The target is the damage-inducible protein DinB from Cafeteria roenbergensis.

Target sequence: MRAHLIRMSQYHRWAGLRTFDAVAALPAPEAAAGLPFHSVQGTLFHLVLADALWLGRIAGAGAVPEVVPLSLEEAASLWQAERPEIWTEKAPGLDAMREMHDALCTAWDGLLDASTEDSLAAPFRYRNTRGDALEKVLGPVLAHVFNHGTHHRGQVSAALTAAGLPYPVLDLLYFMDAAA

Starting nanobody, numbered sequentially like the target: QVQLVESGGGVVQTGDSLMLSCTVSGHTFSILSLGWFRQTPRKQREFVAAINADGSETIYGNSVKGRFTVSRDNAKNMVYLRMNSLKPEDTAVYFCAVLAIGQTDYARPEDYNYWGQGTQVTVSS

Co-folded model of the target and the binder:
């Protein structure tokens, strides 16, 4: 499990940076795009904040990079909003979010370096954004984090195509060839 | 992947102060929570102190509260235990340890997955 999660963490950084680079060509990333988080900009902000929230749950709030400007409580409040537009309204600029993504991935690398197969198989206890107490196995939670990134990058790629722009090549095998 | 090396142990007199250091290897130090434990022969490891990743939260065992201070320097990959007003009952091997990722109970030695070799502290009457 550990070796696969390390690979997916490295892919998560690589794919995210390529996505931010491709989105830079979009003239209005804040425009409504028919996405669950309203816009391309809002979708990317949701990804960055989801990463920050999970990192804080797993390693404590003190492990979240300072470049992430919201407290975990402030980040969680966006999930409680009934309006998808809030994700666009609260989003920082693309360059700032790219920096946040890269810093969060450095923290993911450090977390996985400190992990063991036993720690990844262990119970993990946390509270969700509604305050419910939950218990999961830690390894699958990390898999969810990286899968969540892939899910929303697919939405962003579709929005780029709908805008008449090229989408980034994000195939995992392409990453593995480029890293060799 | 994480290695810990304690230093600063020795023989001191009752009432003295001593500072222990723990060097933590690797680039992961800034996301780790760390604890200090101590052990005498024929006893279980006793929780001494713990500190979270950014140093904003510290926790102490009841027997050392008010006398010991835990701190960290993330730039140097070091955690410290300053021990004041030492007593003969503080005589033990002191261990630095890393809390397993995802755990939140600082006082349980079972929840720590990397341990140093220990450093001996002896407090003479």
């Amino acid at each position: 499990m550990r070796a696969h999660l390390i690979r997916m963490s490295q892919y998560h950084r690589w794919a995210g940076l390529r996505t931010f680079d491709a989105v830079a060509a979009l003239p209005a990333p804040e425009a409504a795009a028919g996405l669950p988080f309203h816009s391309v900009q809002g979708t990317l902000f949701h990804l960055v904040l989801a990463d920050a929230l999970w990192l804080g749950r797993i390693a404590g709030a003190g492990a979240v990079p300072e470049v992430v400007p919201l407290s975990l409580e402030e980040a969680a409040s966006l999930w409680q909003a009934e309006r998808p537009e809030i994700w666009t309204e609260k989003a920082p600029g693309l360059d700032a979010m790219r920096e946040m993504h890269d810093a969060l991935c450095t923290a993911w690398d450090g977390l996985l370096d400190a992990s063991t197969e036993d720690s990844l198989a262990a119970p993990f206890r946390y509270r969700n954004t509604r305050g419910d107490a939950l218990e999961k196995v830690l390894g699958p939670v990390l898999a969810h984090v990286f899968n969540h990134g892939t899910h929303h990058r697919g939405q962003v790629s579709a929005a780029l195509t709908a805008a008449g722009l090229p989408y980034p090549v994000l195939d995992l095998l392409y990453f593995m060839d480029a890293a060799a | 992947q994480v290695q810990l090396v304690e230093s600063g142990g020795g023989v001191v007199q009752t009432g003295d102060s001593l500072m222990l250091s723990c060097t933590v290897s690797g680039h992961t130090f800034s996301i780790l929570s760390l604890g200090w434990f101590r052990q005498t022969p024929r006893k279980q490891r006793e929780f001494v102190a713990a500190i979270n990743a950014d140093g904003s939260e510290t926790i102490y065992g009841n027997s050392v509260k008010g006398r010991f201070t835990v701190s960290r320097d993330n730039a140097k990959n070091m955690v410290y235990l300053r021990m004041n007003s030492l007593k003969p009952e503080d005589t033990a091997v002191y261990f630095c340890a890393v809390l397993a990722i995802g755990q939140t109970d600082y006082a349980r030695p079972e929840d720590y997955n990397y341990w140093g070799q220990g450093t001996q502290v002896t407090v003479s009457s």

Every structure and effect described here comes from prediction, not measurement.

Q: The binder's Thr28, in CDR1, rests against Gly110 of a target helix. What does p.Thr28Glu do?

A: The mutant ranks far lower, with no reliable binding pose. Glycine lets a partner come close to the helix, probably too close for a long, charged glutamate.

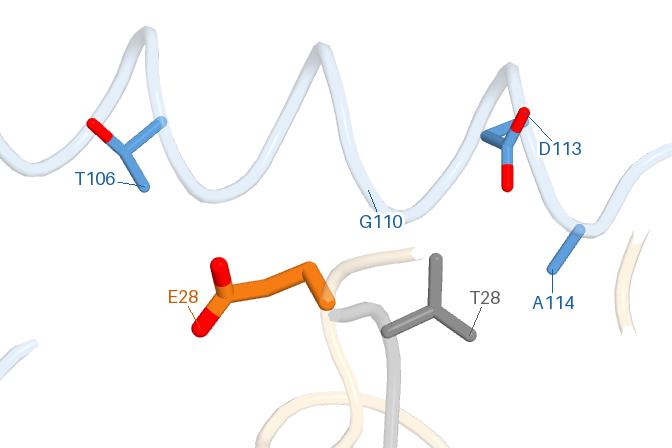
p.Thr28Glu near target Gly110 and Asp113, with the old side chain gray, the new one orange and target residues blue. Throughout, dashed lines are the polar contacts of just the one model drawn; only those that persist from model to model count as bonds in the text.

Q: Binder Asp54 (CDR2) lies against target Gly62, and binder Ile101 (CDR3) against target Leu111 and Ala114. How does p.Asp54Thr/p.Ile101Leu fare?

A: Predicted binding is greatly reduced, and the complex is uncertain. Both mutations alter side-chain branching, which could disturb a close fit at either site.

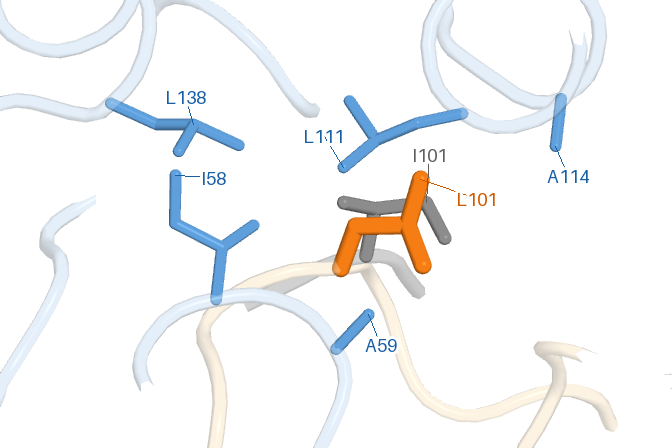
p.Ile101Leu beside target Ile58, Leu111 and Ala114.

Q: Binder Leu32 (CDR1) grazes target Ala114, while binder Asn113 (CDR3) brushes target Ala114, Thr116 and Ser119. What follows from p.Leu32Ala/p.Asn113Lys?

A: It ranks much worse and has no dependable pose. Such light contacts do not explain the loss, though leucine might help support the binder's own loops.

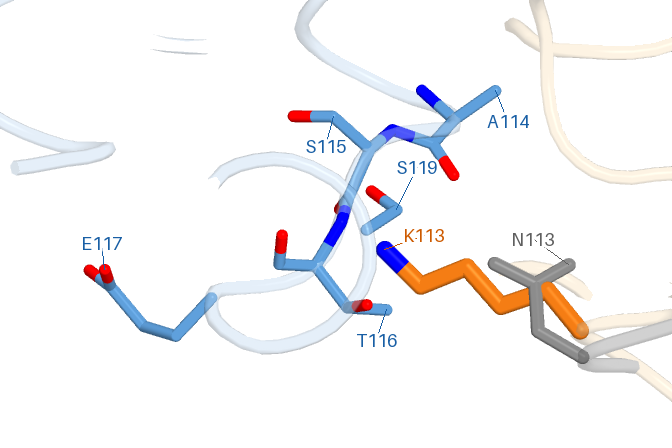
p.Asn113Lys, laid onto the earlier pose, near target Ala114, Thr116 and Ser119.

Q: Binder Ala53 (CDR2) meets target Ala63. Binder Tyr114 (CDR3) lies on target Ala114 and hydrogen-bonds to its backbone. Where does p.Ala53Val/p.Tyr114Leu rank?

A: Far below the baseline, without a convincing placement. Valine may crowd the target helix, or leucine may be a poor substitute for the flat ring.

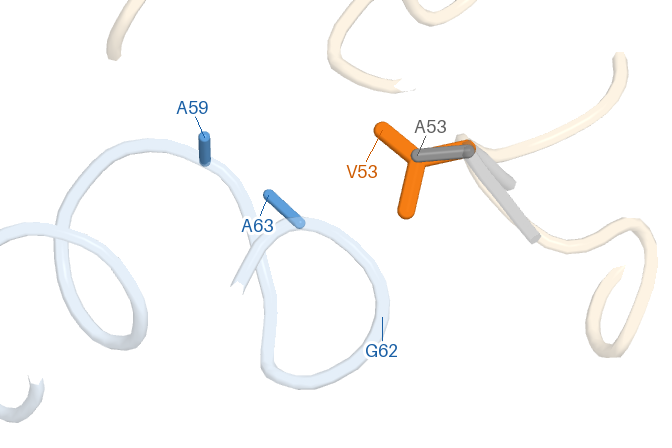
p.Ala53Val beside target Ala59, Gly62 and Ala63.

Q: In the binder's CDR3, Arg108 has no lasting target contact, and Asn113 skims target Ala114, Thr116 and Ser119. What about p.Arg108Ser/p.Asn113Val?

A: Predicted binding is reduced. Val113 settles on target Ala114 and Thr116, Ser108 makes no lasting contact, and the pose shifts. The binder gains hydrogen bonds to the target's Asp113 and Ala114 backbone. However, its Val2 leaves Ala114, its Ala53 leaves Ala63, and its Gly102 loses a backbone bond to Ile58, apparently a poor trade.

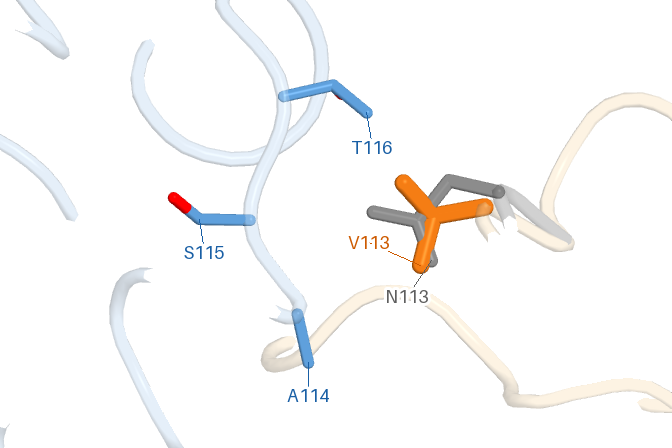
p.Asn113Val near target Ala114 and Thr116, with the old binder laid onto the new pose.

Q: Binder Leu32 is just within reach of target Ala114, and binder Ala53 sits on target Ala63. How does p.Leu32Phe/p.Ala53Leu compare?

A: The pair ranks far worse, and no trustworthy pose emerges. Both add bulk, perhaps more than this surface can accommodate.

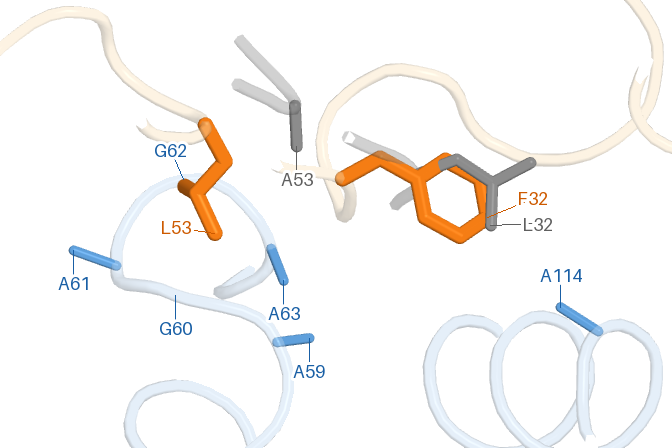
p.Leu32Phe/p.Ala53Leu with target Gly62, Ala63 and Ala114.

Q: Binder Ile31 (CDR1) nestles among target Ala63, Ala107, Gly110 and Leu111, while binder Tyr114 touches and hydrogen-bonds to target Ala114. What does p.Ile31Tyr/p.Tyr114Thr do?

A: Predicted binding is sharply reduced, leaving the pose unresolved. Tyrosine may overfill the nonpolar hollow at position 31, though losing the ring at 114 could also matter.

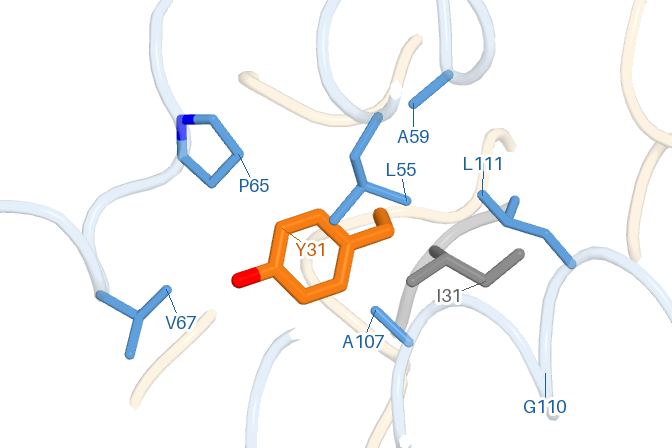
p.Ile31Tyr among target Ala107, Gly110 and Leu111.

Q: The single mutation p.Tyr114Phe removes the hydroxyl from the binder ring that hydrogen-bonds to target Ala114. What happens?

A: Predicted binding is essentially unchanged, and the baseline stays. Phe114 gives up the bond and rests on Thr116 in a target loop, suggesting that the hydroxyl is dispensable when a ring remains.

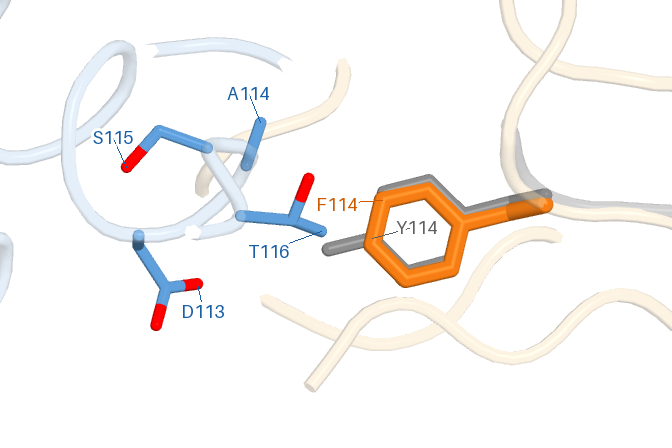
p.Tyr114Phe near target Ala114 and Thr116.

Q: Binder Thr28 lies against target Gly110. How does p.Thr28Ser, which removes a methyl group, rank?

A: It ranks higher and becomes the baseline. Ser28 keeps the Gly110 contact. Taken with the glutamate result, this suggests that a very small side chain fits best against the helix.

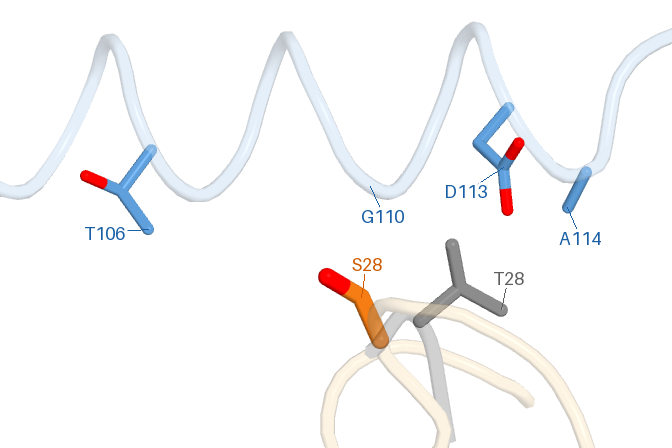
p.Thr28Ser beside target Gly110, Asp113 and Ala114.

Q: Binder Ala53 contacts target Ala63, and binder Gln103 (CDR3) hydrogen-bonded to the backbone of target Pro123 in the starting design. What comes of p.Ala53Gly/p.Gln103Tyr?

A: This mutant ranks much lower, with no credible pose. Glycine removes a packing methyl and may loosen CDR2, but tyrosine could equally be responsible.

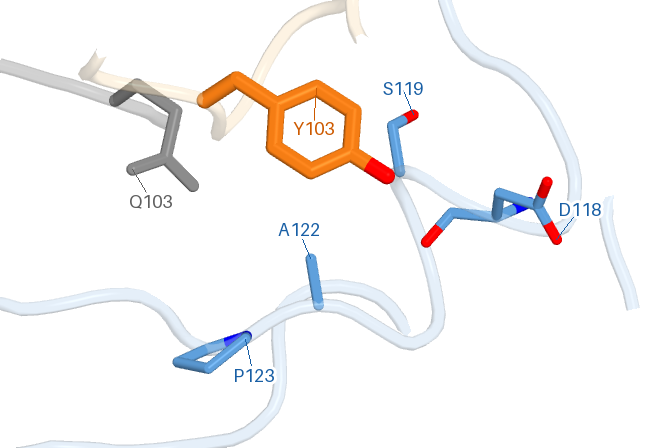
p.Gln103Tyr near target Ala122 and Pro123.

Q: Binder Asp54 touches target Gly62, and binder Ile101 now reaches target Leu111, Ala114 and Leu138. How does p.Asp54Asn/p.Ile101Phe fare?

A: Predicted binding is improved, and both mutations join the baseline. Asn54 stays on Gly62 without aspartate's charge. Phe101 leaves Leu138 but spans target Ile58, Ala59, Leu111 and Ala114. Its ring plausibly fills this nonpolar pocket better, although the two effects cannot be separated.

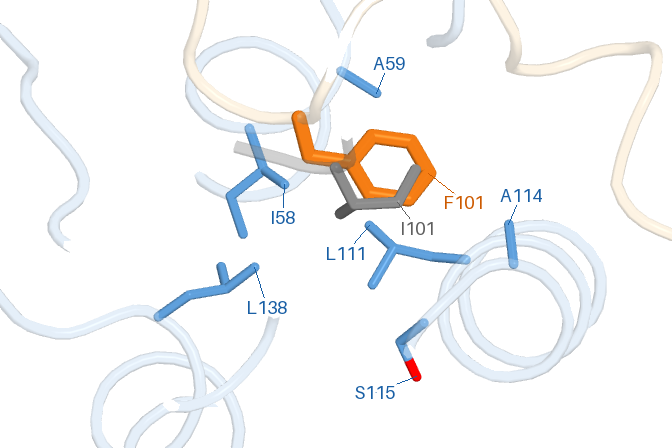
p.Ile101Phe among target Ile58, Ala59, Leu111 and Ala114.

Q: Binder Ser33 (CDR1) only grazes target Ala59, and binder Asn113 now has no persistent contact. What is the effect of p.Ser33Leu/p.Asn113Leu?

A: The ranking is about the same, so neither is kept. Leu113 reaches target Ser119, while Leu33 finds no stable partner. Extra nonpolar surface at these margins seems to add little.

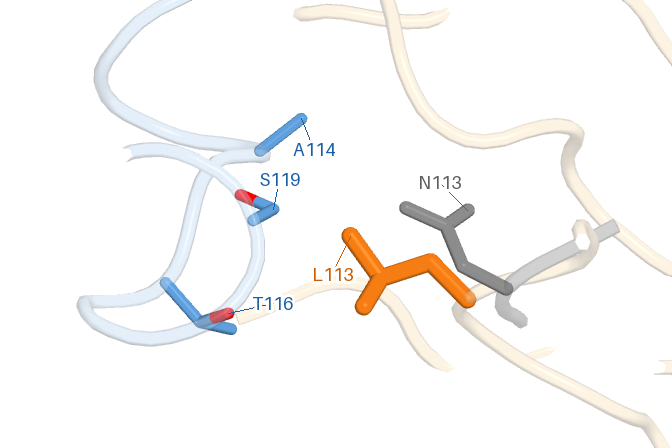
p.Asn113Leu near target Thr116 and Ser119.

Q: Binder Ile31 occupies the hollow at target Ala63, Ala107, Gly110 and Leu111. Binder Phe101 covers target Ile58, Ala59, Leu111 and Ala114. Where does p.Ile31Thr/p.Phe101Leu land?

A: It ranks far worse. Thr31 retains only Ala107 and Leu111, and Leu101 gains Leu138 but loses Ala59 and Ala114. A hydrogen bond from the backbone of binder His27 to target Asp113 also disappears. Poorer nonpolar packing at either site is a likely cause.

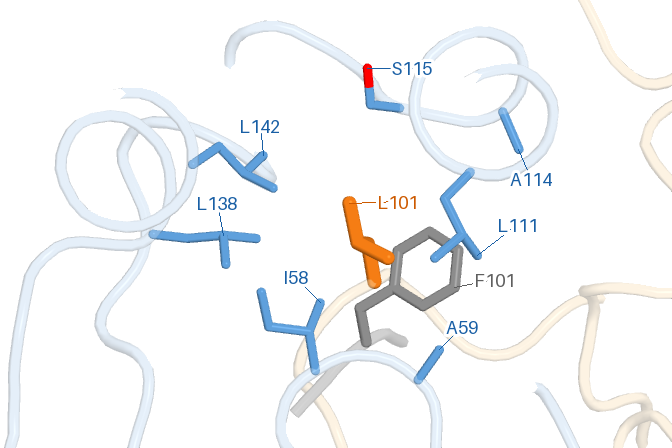
p.Phe101Leu with target Ile58, Leu111 and Leu138.

Q: Binder Ile31 sits in that same hollow, and binder Gln103 no longer holds a steady target contact. How does p.Ile31Val/p.Gln103Arg compare?

A: It ranks better and is the new baseline. Val31 keeps all of isoleucine's partners, Arg103 makes no lasting contact, and binder Ser28 gains hydrogen bonds to the backbone of target Gly110 and Ala114. The shorter valine may let CDR1 settle closer, though arginine could contribute indirectly.

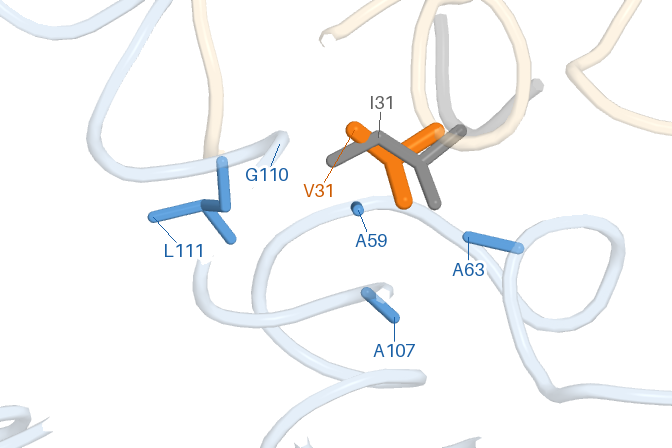
p.Ile31Val among target Ala63, Ala107, Gly110 and Leu111.

Q: Binder Phe101 lies among target Ile58, Ala59, Leu111 and Ala114. What does adding a hydroxyl with p.Phe101Tyr do?

A: Predicted binding is greatly reduced. Tyr101 hydrogen-bonds to the target's Leu111 backbone and reaches Leu138, but loses Ala114. Binder Ser28 also loses its bonds to Gly110 and Ala114. Accommodating the hydroxyl in a nonpolar pocket seems to cost more than the new bond returns.

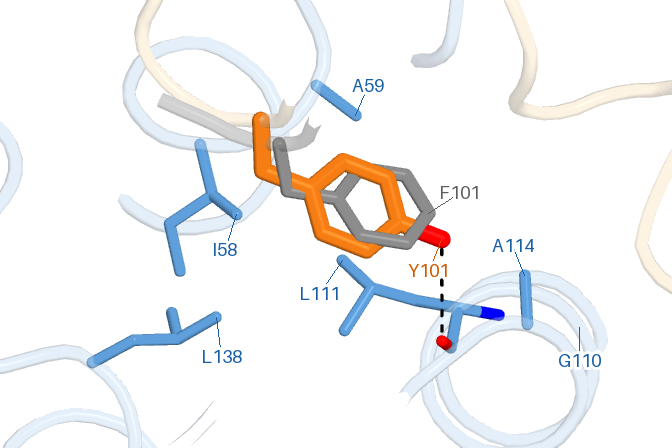
p.Phe101Tyr beside target Leu111, Ala114 and Leu138.

Q: Binder Ala53 now rests on target Gly62 and Ala63, with binder Phe101 in its pocket between target Ile58 and Leu111. What follows from p.Ala53Tyr/p.Phe101Val?

A: The mutant ranks far lower, and the pose moves. Tyr53 lies on target Ala59, while Val101 loses Ile58 and Ala59 and gains Ser115 and Leu138. Binder Arg103 bonds to the target's Pro123 backbone, but in CDR1, His27 loses its bond to Asp113, Ser28 its bond to Ala114, and Val31 its contact with Ala63. Crowding at 53, an underfilled pocket at 101, or both could be the cause.

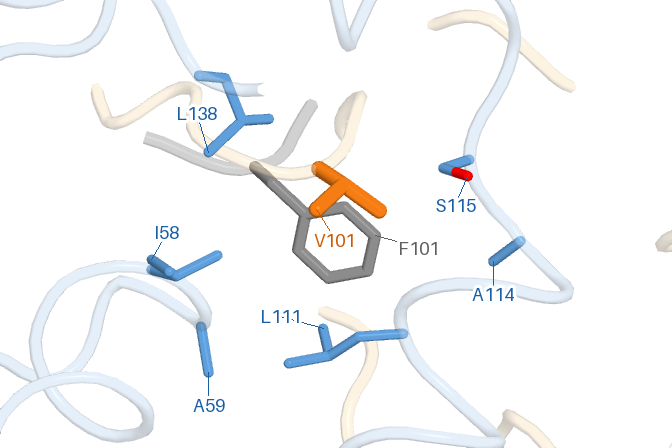
p.Phe101Val with target Leu111, Ala114, Ser115 and Leu138.

The best design overall carries p.Thr28Ser/p.Ile31Val/p.Asp54Asn/p.Ile101Phe/p.Gln103Arg. It ranks far higher than the start, and its interface is predicted with confidence.

Final sequence: QVQLVESGGGVVQTGDSLMLSCTVSGHSFSVLSLGWFRQTPRKQREFVAAINANGSETIYGNSVKGRFTVSRDNAKNMVYLRMNSLKPEDTAVYFCAVLAFGRTDYARPEDYNYWGQGTQVTVSS

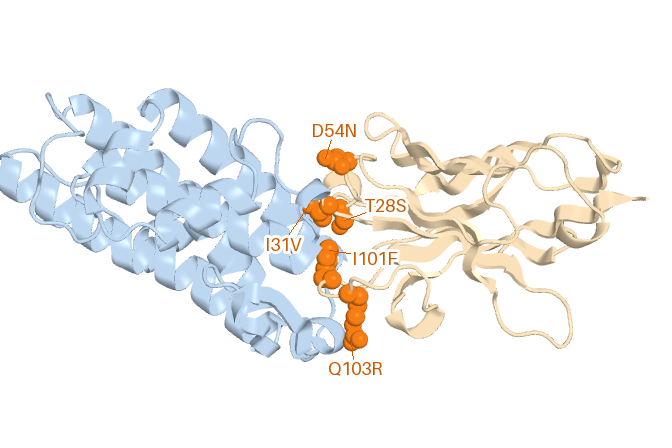
The whole final complex, with the target pale blue, the binder pale orange and the side chains that differ from the start as orange spheres.

For this target, the predictions favor a close fit to helices rich in glycine and alanine, centred on binder positions 28, 31 and 101. They favor a small serine at 28, hydrogen-bonding to target Gly110, Asp113 and Ala114, and a compact nonpolar valine at 31, between target Ala63 and Leu111. At 101 they favor phenylalanine, spanning the pocket from target Ile58 to Ala114.

Around these, the preferred binder has alanine at 53 and asparagine at 54 against target Gly62, and either tyrosine or phenylalanine at 114. Its Val2 packs on target Ala114, and the backbones of its His27 and Gly102 bond to target Asp113 and Ile58, respectively. Support for the choices at 31, 53 and 54 comes only from paired mutations.

The clearest things to avoid are glutamate at 28 and tyrosine at 101. Less certainly, the predictions disfavor replacing Ala53, putting a polar or bulky residue at 31, shrinking 101, and gaining peripheral contacts at the expense of the central fit.